# Editing a minibinder against an Arthrobacter protein

The binder covers a surface of helices and loops on an unannotated protein from Arthrobacter sp. H5, where hydrophobic side chains lie beside charged groups and exposed backbone.

Target sequence: MGSNKPRNERVRKGPAKCRVCNKALVTAQERTLGHCHACPVDRDEHTFGALRQWRLELSRERQVPAYIICTDATLLAIAEQKPDSLDALASIPGIGPAKLTEFGEELLDVVRAQS

Starting binder, 94 residues: SIEELKEFIEEVINSGLSAKQLRKILIFLMASAYSEQRGESAAKVYNRMMKELENATKEELKGKLEQLKKELSDKMSASVINEMKEYIKDFLNQ

The two are predicted to dock like this:
């Protein structure tokens, strides 16, 4: 019998369940992307790409690593949740008052442009 | 919580991490904390700290981590505190 033991104790874990259908994610790729292969998320991937491009341009302007601007985890959450207000944006992991003040409207503009 | 973040910082201070690793941790935590608590741009904090810490010894880096621990405010949002904790865990689990 298997057990209640964690499957991958030494591996960094992404989300365990598909963000679309809530079924368990099986492959490493599925866990990284946050969705199973049967649940396409093309709209999220387009938005995520636009957010990463925005971050790349900003990181070049400020001459810092991209993750200092915003982590991938934060951008992916924005792409998934598609906040339409600063209040909604504030609930996303990694978005605090400083990022809201500095980038909040820009982030919302990127999300809106992809709708 | 902020208390858990301070505990992880203590673990970092007492760890066998390299000066390079300590510098990476310190700079990310300072960029996050000073940005949220003082309103400074995280990019400006990053660039300033990269210059200031270029030749810092392990002992100096640990001292700055102790100072940062004292400066942390529970006024930071939970989302930022959690991001900082997860960043530290990545190093402690290596």
């Amino acid at each position: 019998m298997g057990s209640n033991k964690p499957r991958n104790e030494r591996v960094r874990k992404g989300p365990a369940k598909c963000r679309v259908c809530n079924k368990a994610l099986v492959t490493a790729q599925e866990r990284t992307l946050g969705h199973c292969h049967a649940c396409p998320v093309d709209r999220d991937e387009h938005t995520f790409g636009a957010l990463r491009q925005w971050r790349l341009e900003l990181s070049r302007e400020r001459q810092v690593p991209a993750y200092i601007i915003c982590t991938d985890a934060t951008l992916l959450a924005i792409a998934e949740q598609k906040p339409d207000s600063l209040d909604a944006l504030a609930s996303i992991p990694g978005i605090g008052p400083a990022k809201l003040t500095e980038f909040g409207e820009e982030l919302l503009d990127v999300v809106r442009a992809q709708s | 919580s902020i208390e858990e973040l301070k505990e992880f910082i203590e673990e970092v201070i007492n760890s066998g991490l390299s000066a390079k690793q300590l510098r990476k941790i310190l700079i990310f935590l300072m960029a996050s904390a000073y940005s949220e608590q003082r309103g400074e741009s995280a990019a400006k904090v990053y660039n300033r700290m990269m210059k200031e810490l270029e030749n810092a010894t392990k002992e100096e880096l640990k001292g700055k981590l102790e100072q940062l621990k004292k400066e942390l405010s529970d006024k930071m949002s939970a989302s930022v505190i959690n991001e900082m904790k997860e960043y530290i865990k990545d190093f402690l689990n290596q």

All structures and outcomes here are computed predictions, and none has been confirmed by experiment. Each round edits the parent, the best design so far, and its edits carry forward only if the variant ranks higher.

## Round 1: E36F+S77D+D90E

What happens when helix 2 trades an acid for a ring, alongside two acidic substitutions?

Result: Computed binding drops sharply. The binder's Glu36 had rested against target Gly96 and Ala98, hydrogen-bonding to the latter's backbone. Phenylalanine's side chain cannot make that bond, a plausible cause, though the variant cannot be placed reliably.

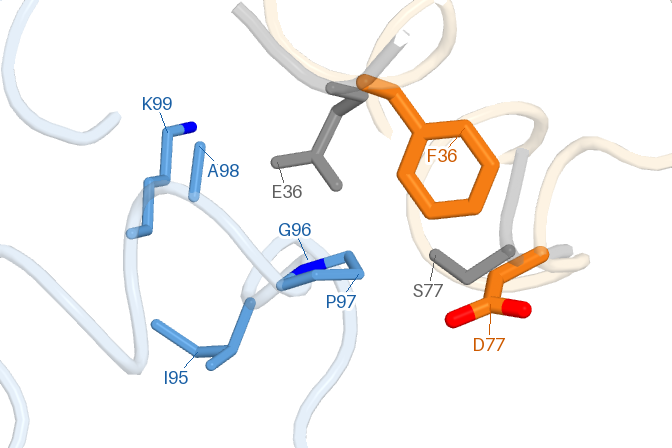
E36F+S77D near target Ile95 to Lys99, with old side chains gray, new ones orange and target residues blue. Throughout, dashed lines are the polar contacts of just the one model drawn; only those that persist from model to model count as bonds in the text.

## Round 2: F28Y+A31V+E83Q+D90Q

Do four conservative edits in helices 2 and 5 help?

Result: The variant ranks lower. Tyr28 adds contact with target Thr71, Val31 with Ile68, and Gln83 with Gly94 while keeping its Thr71 hydrogen bond. Binder Ala43 loses target Val64, but the contacts do not clearly explain the decline.

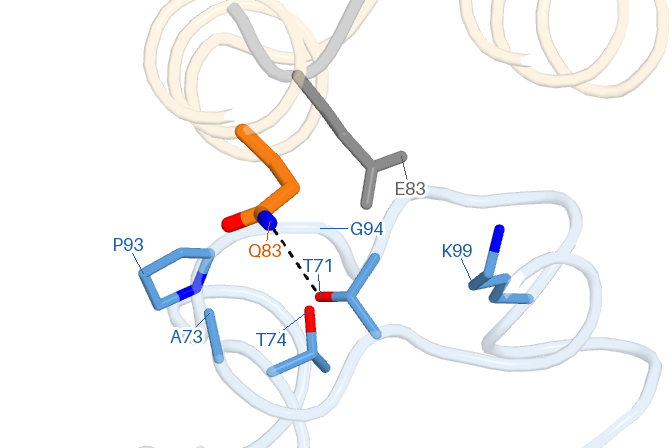
E83Q near target Thr71 and Gly94.

## Round 3: Q67E+V80T+N82A

How do these edits in helices 4 and 5 fare?

Result: They are predicted to weaken binding. Only Val80 had even grazed the target, at Gly94 to Gly96. The new arrangement is uncertain, leaving the loss unexplained.

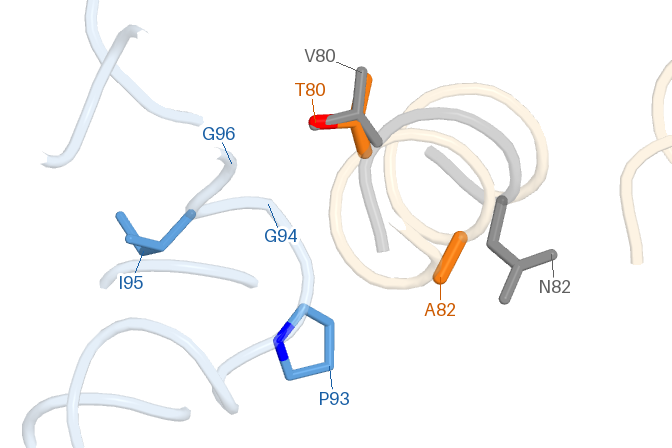
V80T+N82A near target Pro93 to Gly96.

## Round 4: F28L+S41H+Y87F+D90Y

What comes of redistributing the binder's aromatic rings?

Result: This is a much poorer predicted binder, with no dependable placement. Phe28 had packed against target Tyr67, and loop residue Ser41 had hydrogen-bonded to target Glu102. Disturbing either could matter.

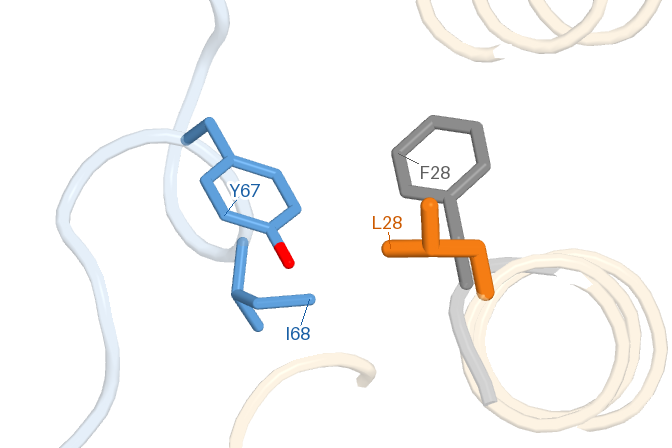
F28L, overlaid on the parent's pose, near target Tyr67 and Ile68.

## Round 5: F28L+E36R+K89A

What if F28L instead accompanies a charge reversal and a lysine's removal?

Result: The design ranks far lower, and its position is unresolved. Glu36 had met the start of a target helix, where backbone NH groups generally favor negative charge, so arginine is probably a poor match.

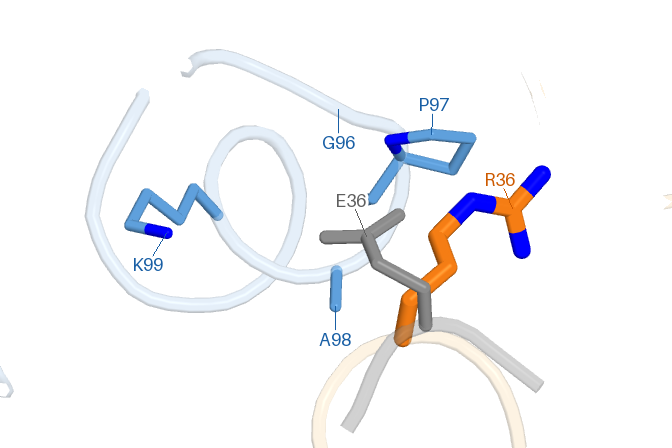
E36R, overlaid on the parent's pose, near target Gly96 to Lys99.

## Round 6: E36D+Y46G+D90E+N93Q

How does a shorter acid at position 36 fare with glycine in helix 3 and two conservative edits?

Result: Computed binding goes down, and no reliable complex emerges. Aspartate may fall short of the target backbone, while glycine removes the Tyr46 ring that covered target Val64, Pro65 and Ile68.

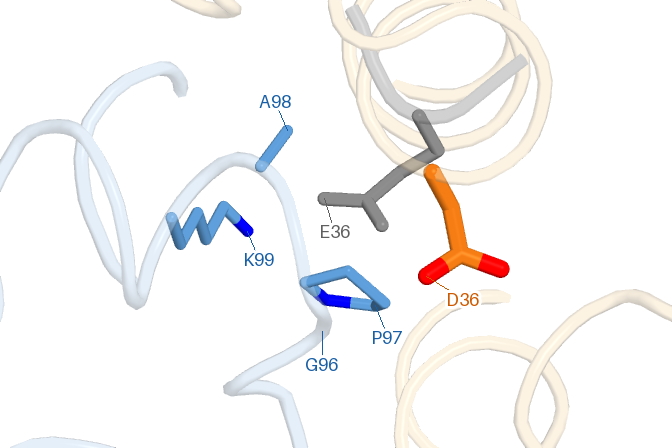
E36D near target Gly96 to Lys99.

## Round 7: E36Q+Y46R+K89P

What do an amide, an arginine and a proline do together?

Result: They are predicted to weaken binding greatly. With the geometry uncertain, each is suspect: Gln36 drops a charge, Arg46 brings one to a hydrophobic patch, and Pro89 may disrupt helix 5.

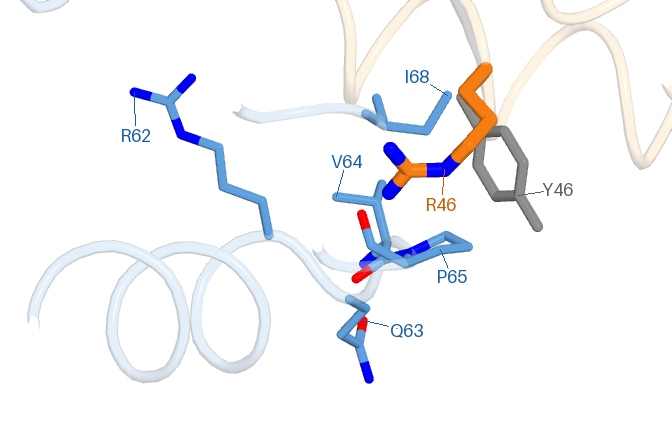
Y46R, overlaid on the parent's pose, near target Val64, Pro65 and Ile68.

## Round 8: E83R

What does one charge reversal in helix 5 do?

Result: Computed binding falls steeply, leaving no trustworthy placement. Glu83 had hydrogen-bonded to target Thr71. Arginine's side chain cannot accept such a bond and may repel the target's nearby Lys99.

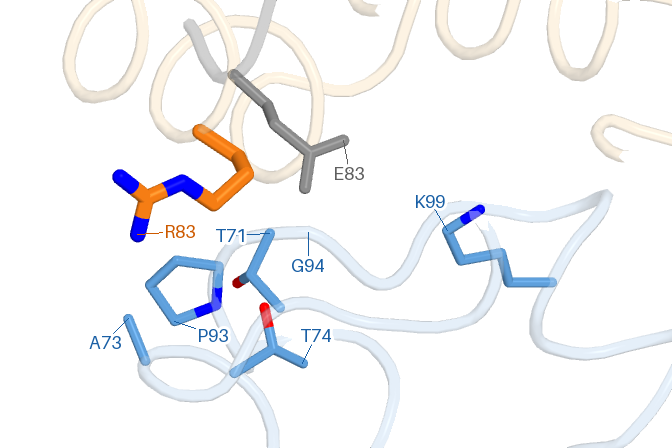
E83R near target Thr71, Gly94 and Lys99.

## Round 9: A42K+E83A+N93A

How about two alanines in helix 5 and a lysine in helix 3?

Result: The variant ranks much lower and cannot be positioned with confidence. Ala83 lacks the group that bonded to target Thr71, and Lys42 may crowd a spot where alanine only skimmed target Ile68 and Glu102.

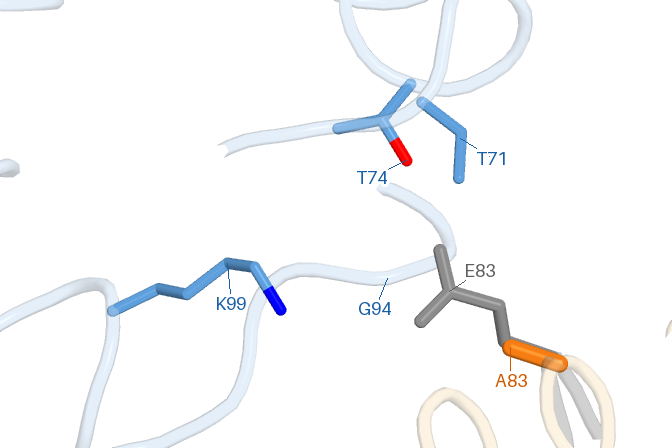
E83A, overlaid on the parent's pose, near target Thr71 and Lys99.

## Round 10: F28V+K89A+D90A

Does shrinking three side chains help?

Result: This is a far poorer predicted binder, of uncertain orientation. Of the three, only Phe28 had a steady contact, with target Tyr67, so losing its ring is the likeliest explanation.

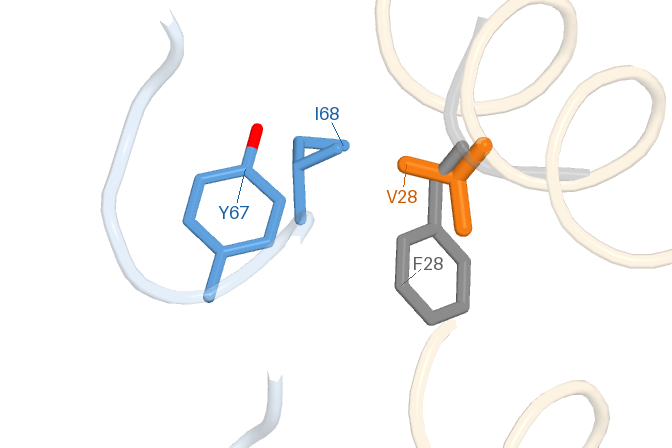
F28V, overlaid on the parent's pose, near target Tyr67 and Ile68.

## Round 11: S79N+E86D+K89E+D90E

What follows when helix 5 gains an amide and becomes more acidic?

Result: Computed binding goes up, making this the new parent. Ser79 had touched target Pro93 and bonded to the Ile95 backbone. Asn79 keeps both and adds bonds to the backbones of Ala90, Ile92 and, through its own backbone, Gly94. An amide both donates and accepts hydrogen bonds, which probably suits this loop.

Asp86 now meets target Ala28, Glu89 forms salt bridges with target Arg10 and Arg31, and Glu90 brushes target Gln29. Binder Glu36 also gains a bond to the target's Lys99 backbone. No single edit can take the credit.

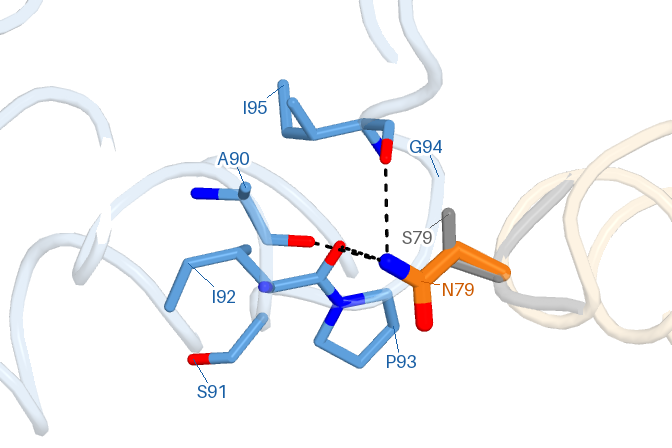
S79N near target Ala90 to Ile95, with the old binder overlaid on the new pose.

## Round 12: S41Y

Does a large ring suit this binder loop?

Result: The edit is predicted to weaken binding markedly. In this parent, Ser41 only grazes target Arg62 and Glu102. Tyr41 packs against Glu102, and binder Glu83 gains a salt bridge to target Lys99, but Glu36 loses its bond to the Lys99 backbone. That loss may outweigh the gains.

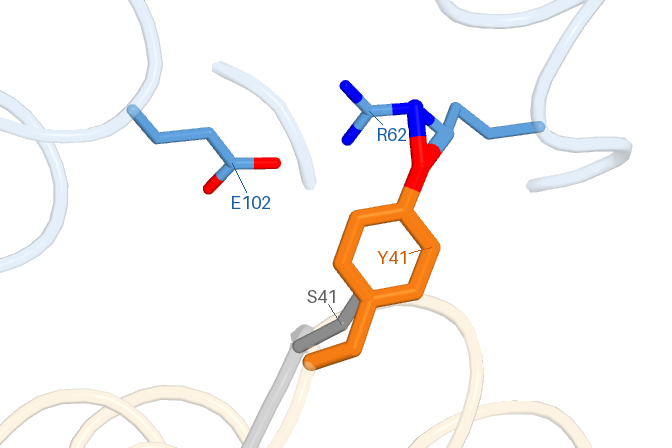
S41Y near target Arg62 and Glu102.

## Round 13: E36W+S41Q+Y46M+D86V

Can hydrophobic residues replace two acids while positions 41 and 46 also change?

Result: The design ranks far lower, without a credible docked structure. It gives up Glu36's hydrogen-bonding group, Tyr46's ring and the Asp86 side chain beside target Ala28. Their effects cannot be separated.

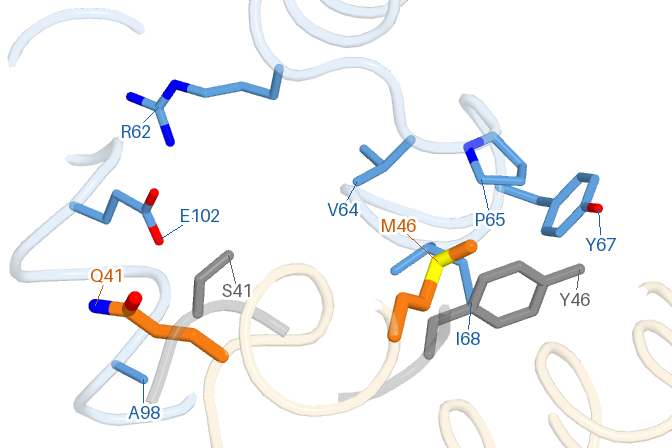
Y46M+S41Q near target Val64, Pro65, Ile68 and Glu102.

## Round 14: N47H

What does histidine do in place of asparagine in helix 3?

Result: It is predicted to strengthen binding and carries forward. The parent's Asn47 only brushes target Arg62, Gln63 and Val64. His47 bonds to the backbones of the first two and packs against the last two, suggesting that a polar ring fits this bend.

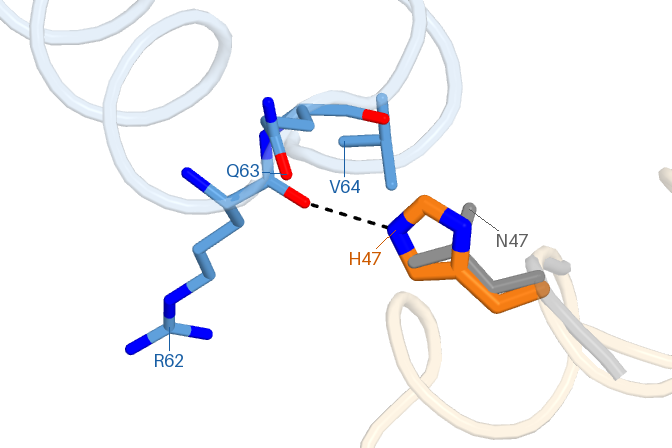
N47H near target Arg62, Gln63 and Val64.

## Round 15: E36Q

Can a neutral amide of similar size stand in for glutamate?

Result: Computed binding goes far down. Gln36 makes only faint contact with target Gly96 to Lys99, losing both backbone bonds, and binder Phe28 loses a contact with target Thr71. This isolated edit suggests that the start of the target helix needs the negative charge.

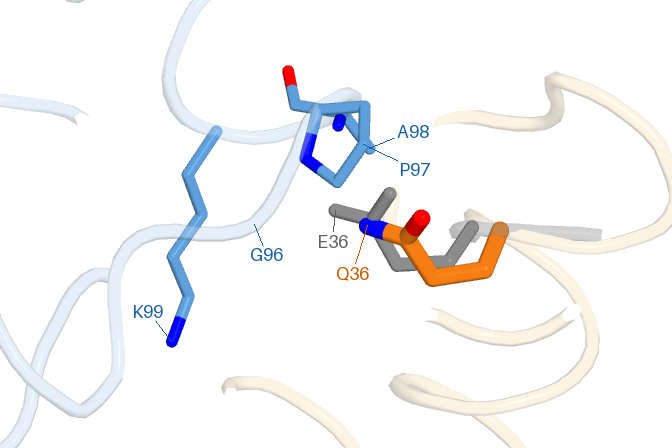
E36Q near target Gly96 to Lys99.

## Round 16: A42I+A43I+M50S

What happens when helix 3 takes two isoleucines and a serine?

Result: This is a better predicted binder and becomes the parent. Ile42 packs against target Ile68, which alanine only grazed, reaches Phe103, and makes a backbone hydrogen bond with Glu102. Ile43 keeps target Arg62 and adds Val64 and Phe103. Position 50 stays out of steady contact.

Elsewhere, binder Glu36, Ser41 and Tyr87 engage target Pro97, Glu102 and Tyr67 respectively, while His47 loses its Gln63 bond. Fuller hydrophobic packing plausibly explains the gain, though no edit is tested alone.

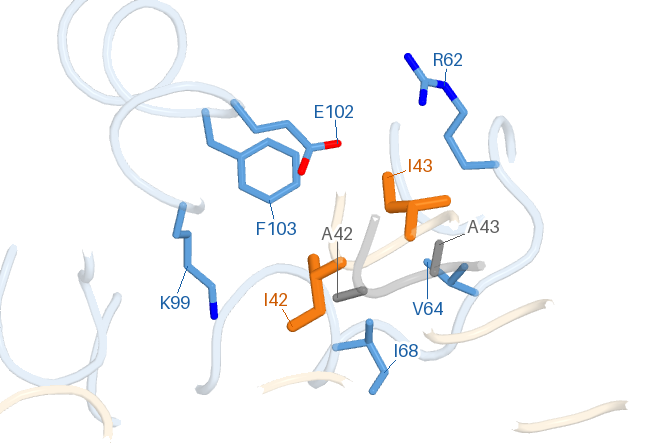
A42I+A43I near target Arg62, Val64, Ile68 and Phe103.

## What this target wants

The best design comes from round 16, carries A42I+A43I+N47H+M50S+S79N+E86D+K89E+D90E, and ranks far higher than the start, with a confidently predicted interface.

Final sequence: SIEELKEFIEEVINSGLSAKQLRKILIFLMASAYSEQRGESIIKVYHRMSKELENATKEELKGKLEQLKKELSDKMSANVINEMKDYIEEFLNQ

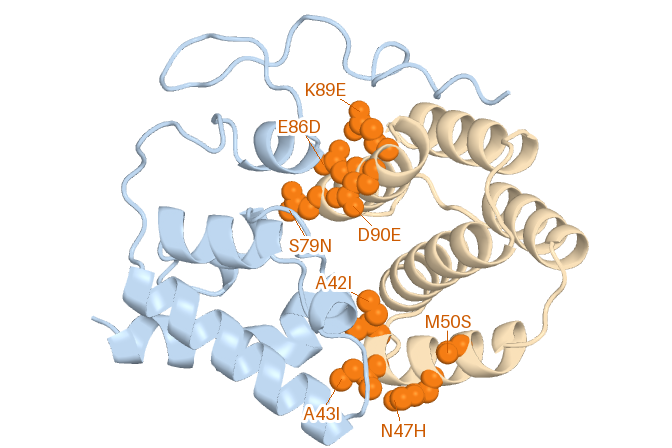
The final complex, with the target pale blue, the binder pale orange and changed side chains as orange spheres.

The predictions favor polar side chains that meet exposed target backbone: glutamate at binder position 36 for Ala98 and Lys99, histidine at 47 for Arg62, and asparagine at 79 for Ala90, Ile92 and Ile95. Glutamate at 83 serves target Thr71, and a small serine at 41 serves target Glu102.

They also favor covering the hydrophobic surface, with aromatic rings at binder positions 28 and 87 against target Tyr67, and Ile42, Ile43 and Tyr46 over target Val64, Pro65, Ile68 and Phe103. Support for these, for Asn79 and for a more acidic helix 5 comes only from combined edits. Asp86 still touches target Ala28, but Glu89's salt bridges are absent from the final interface.

The clearest things to avoid, on these predictions, are neutralizing binder Glu36, reversing the charge of Glu83 and putting tyrosine at position 41. Every variant lacking a ring at 28 or 46 also ranks lower, so both rings look worth keeping.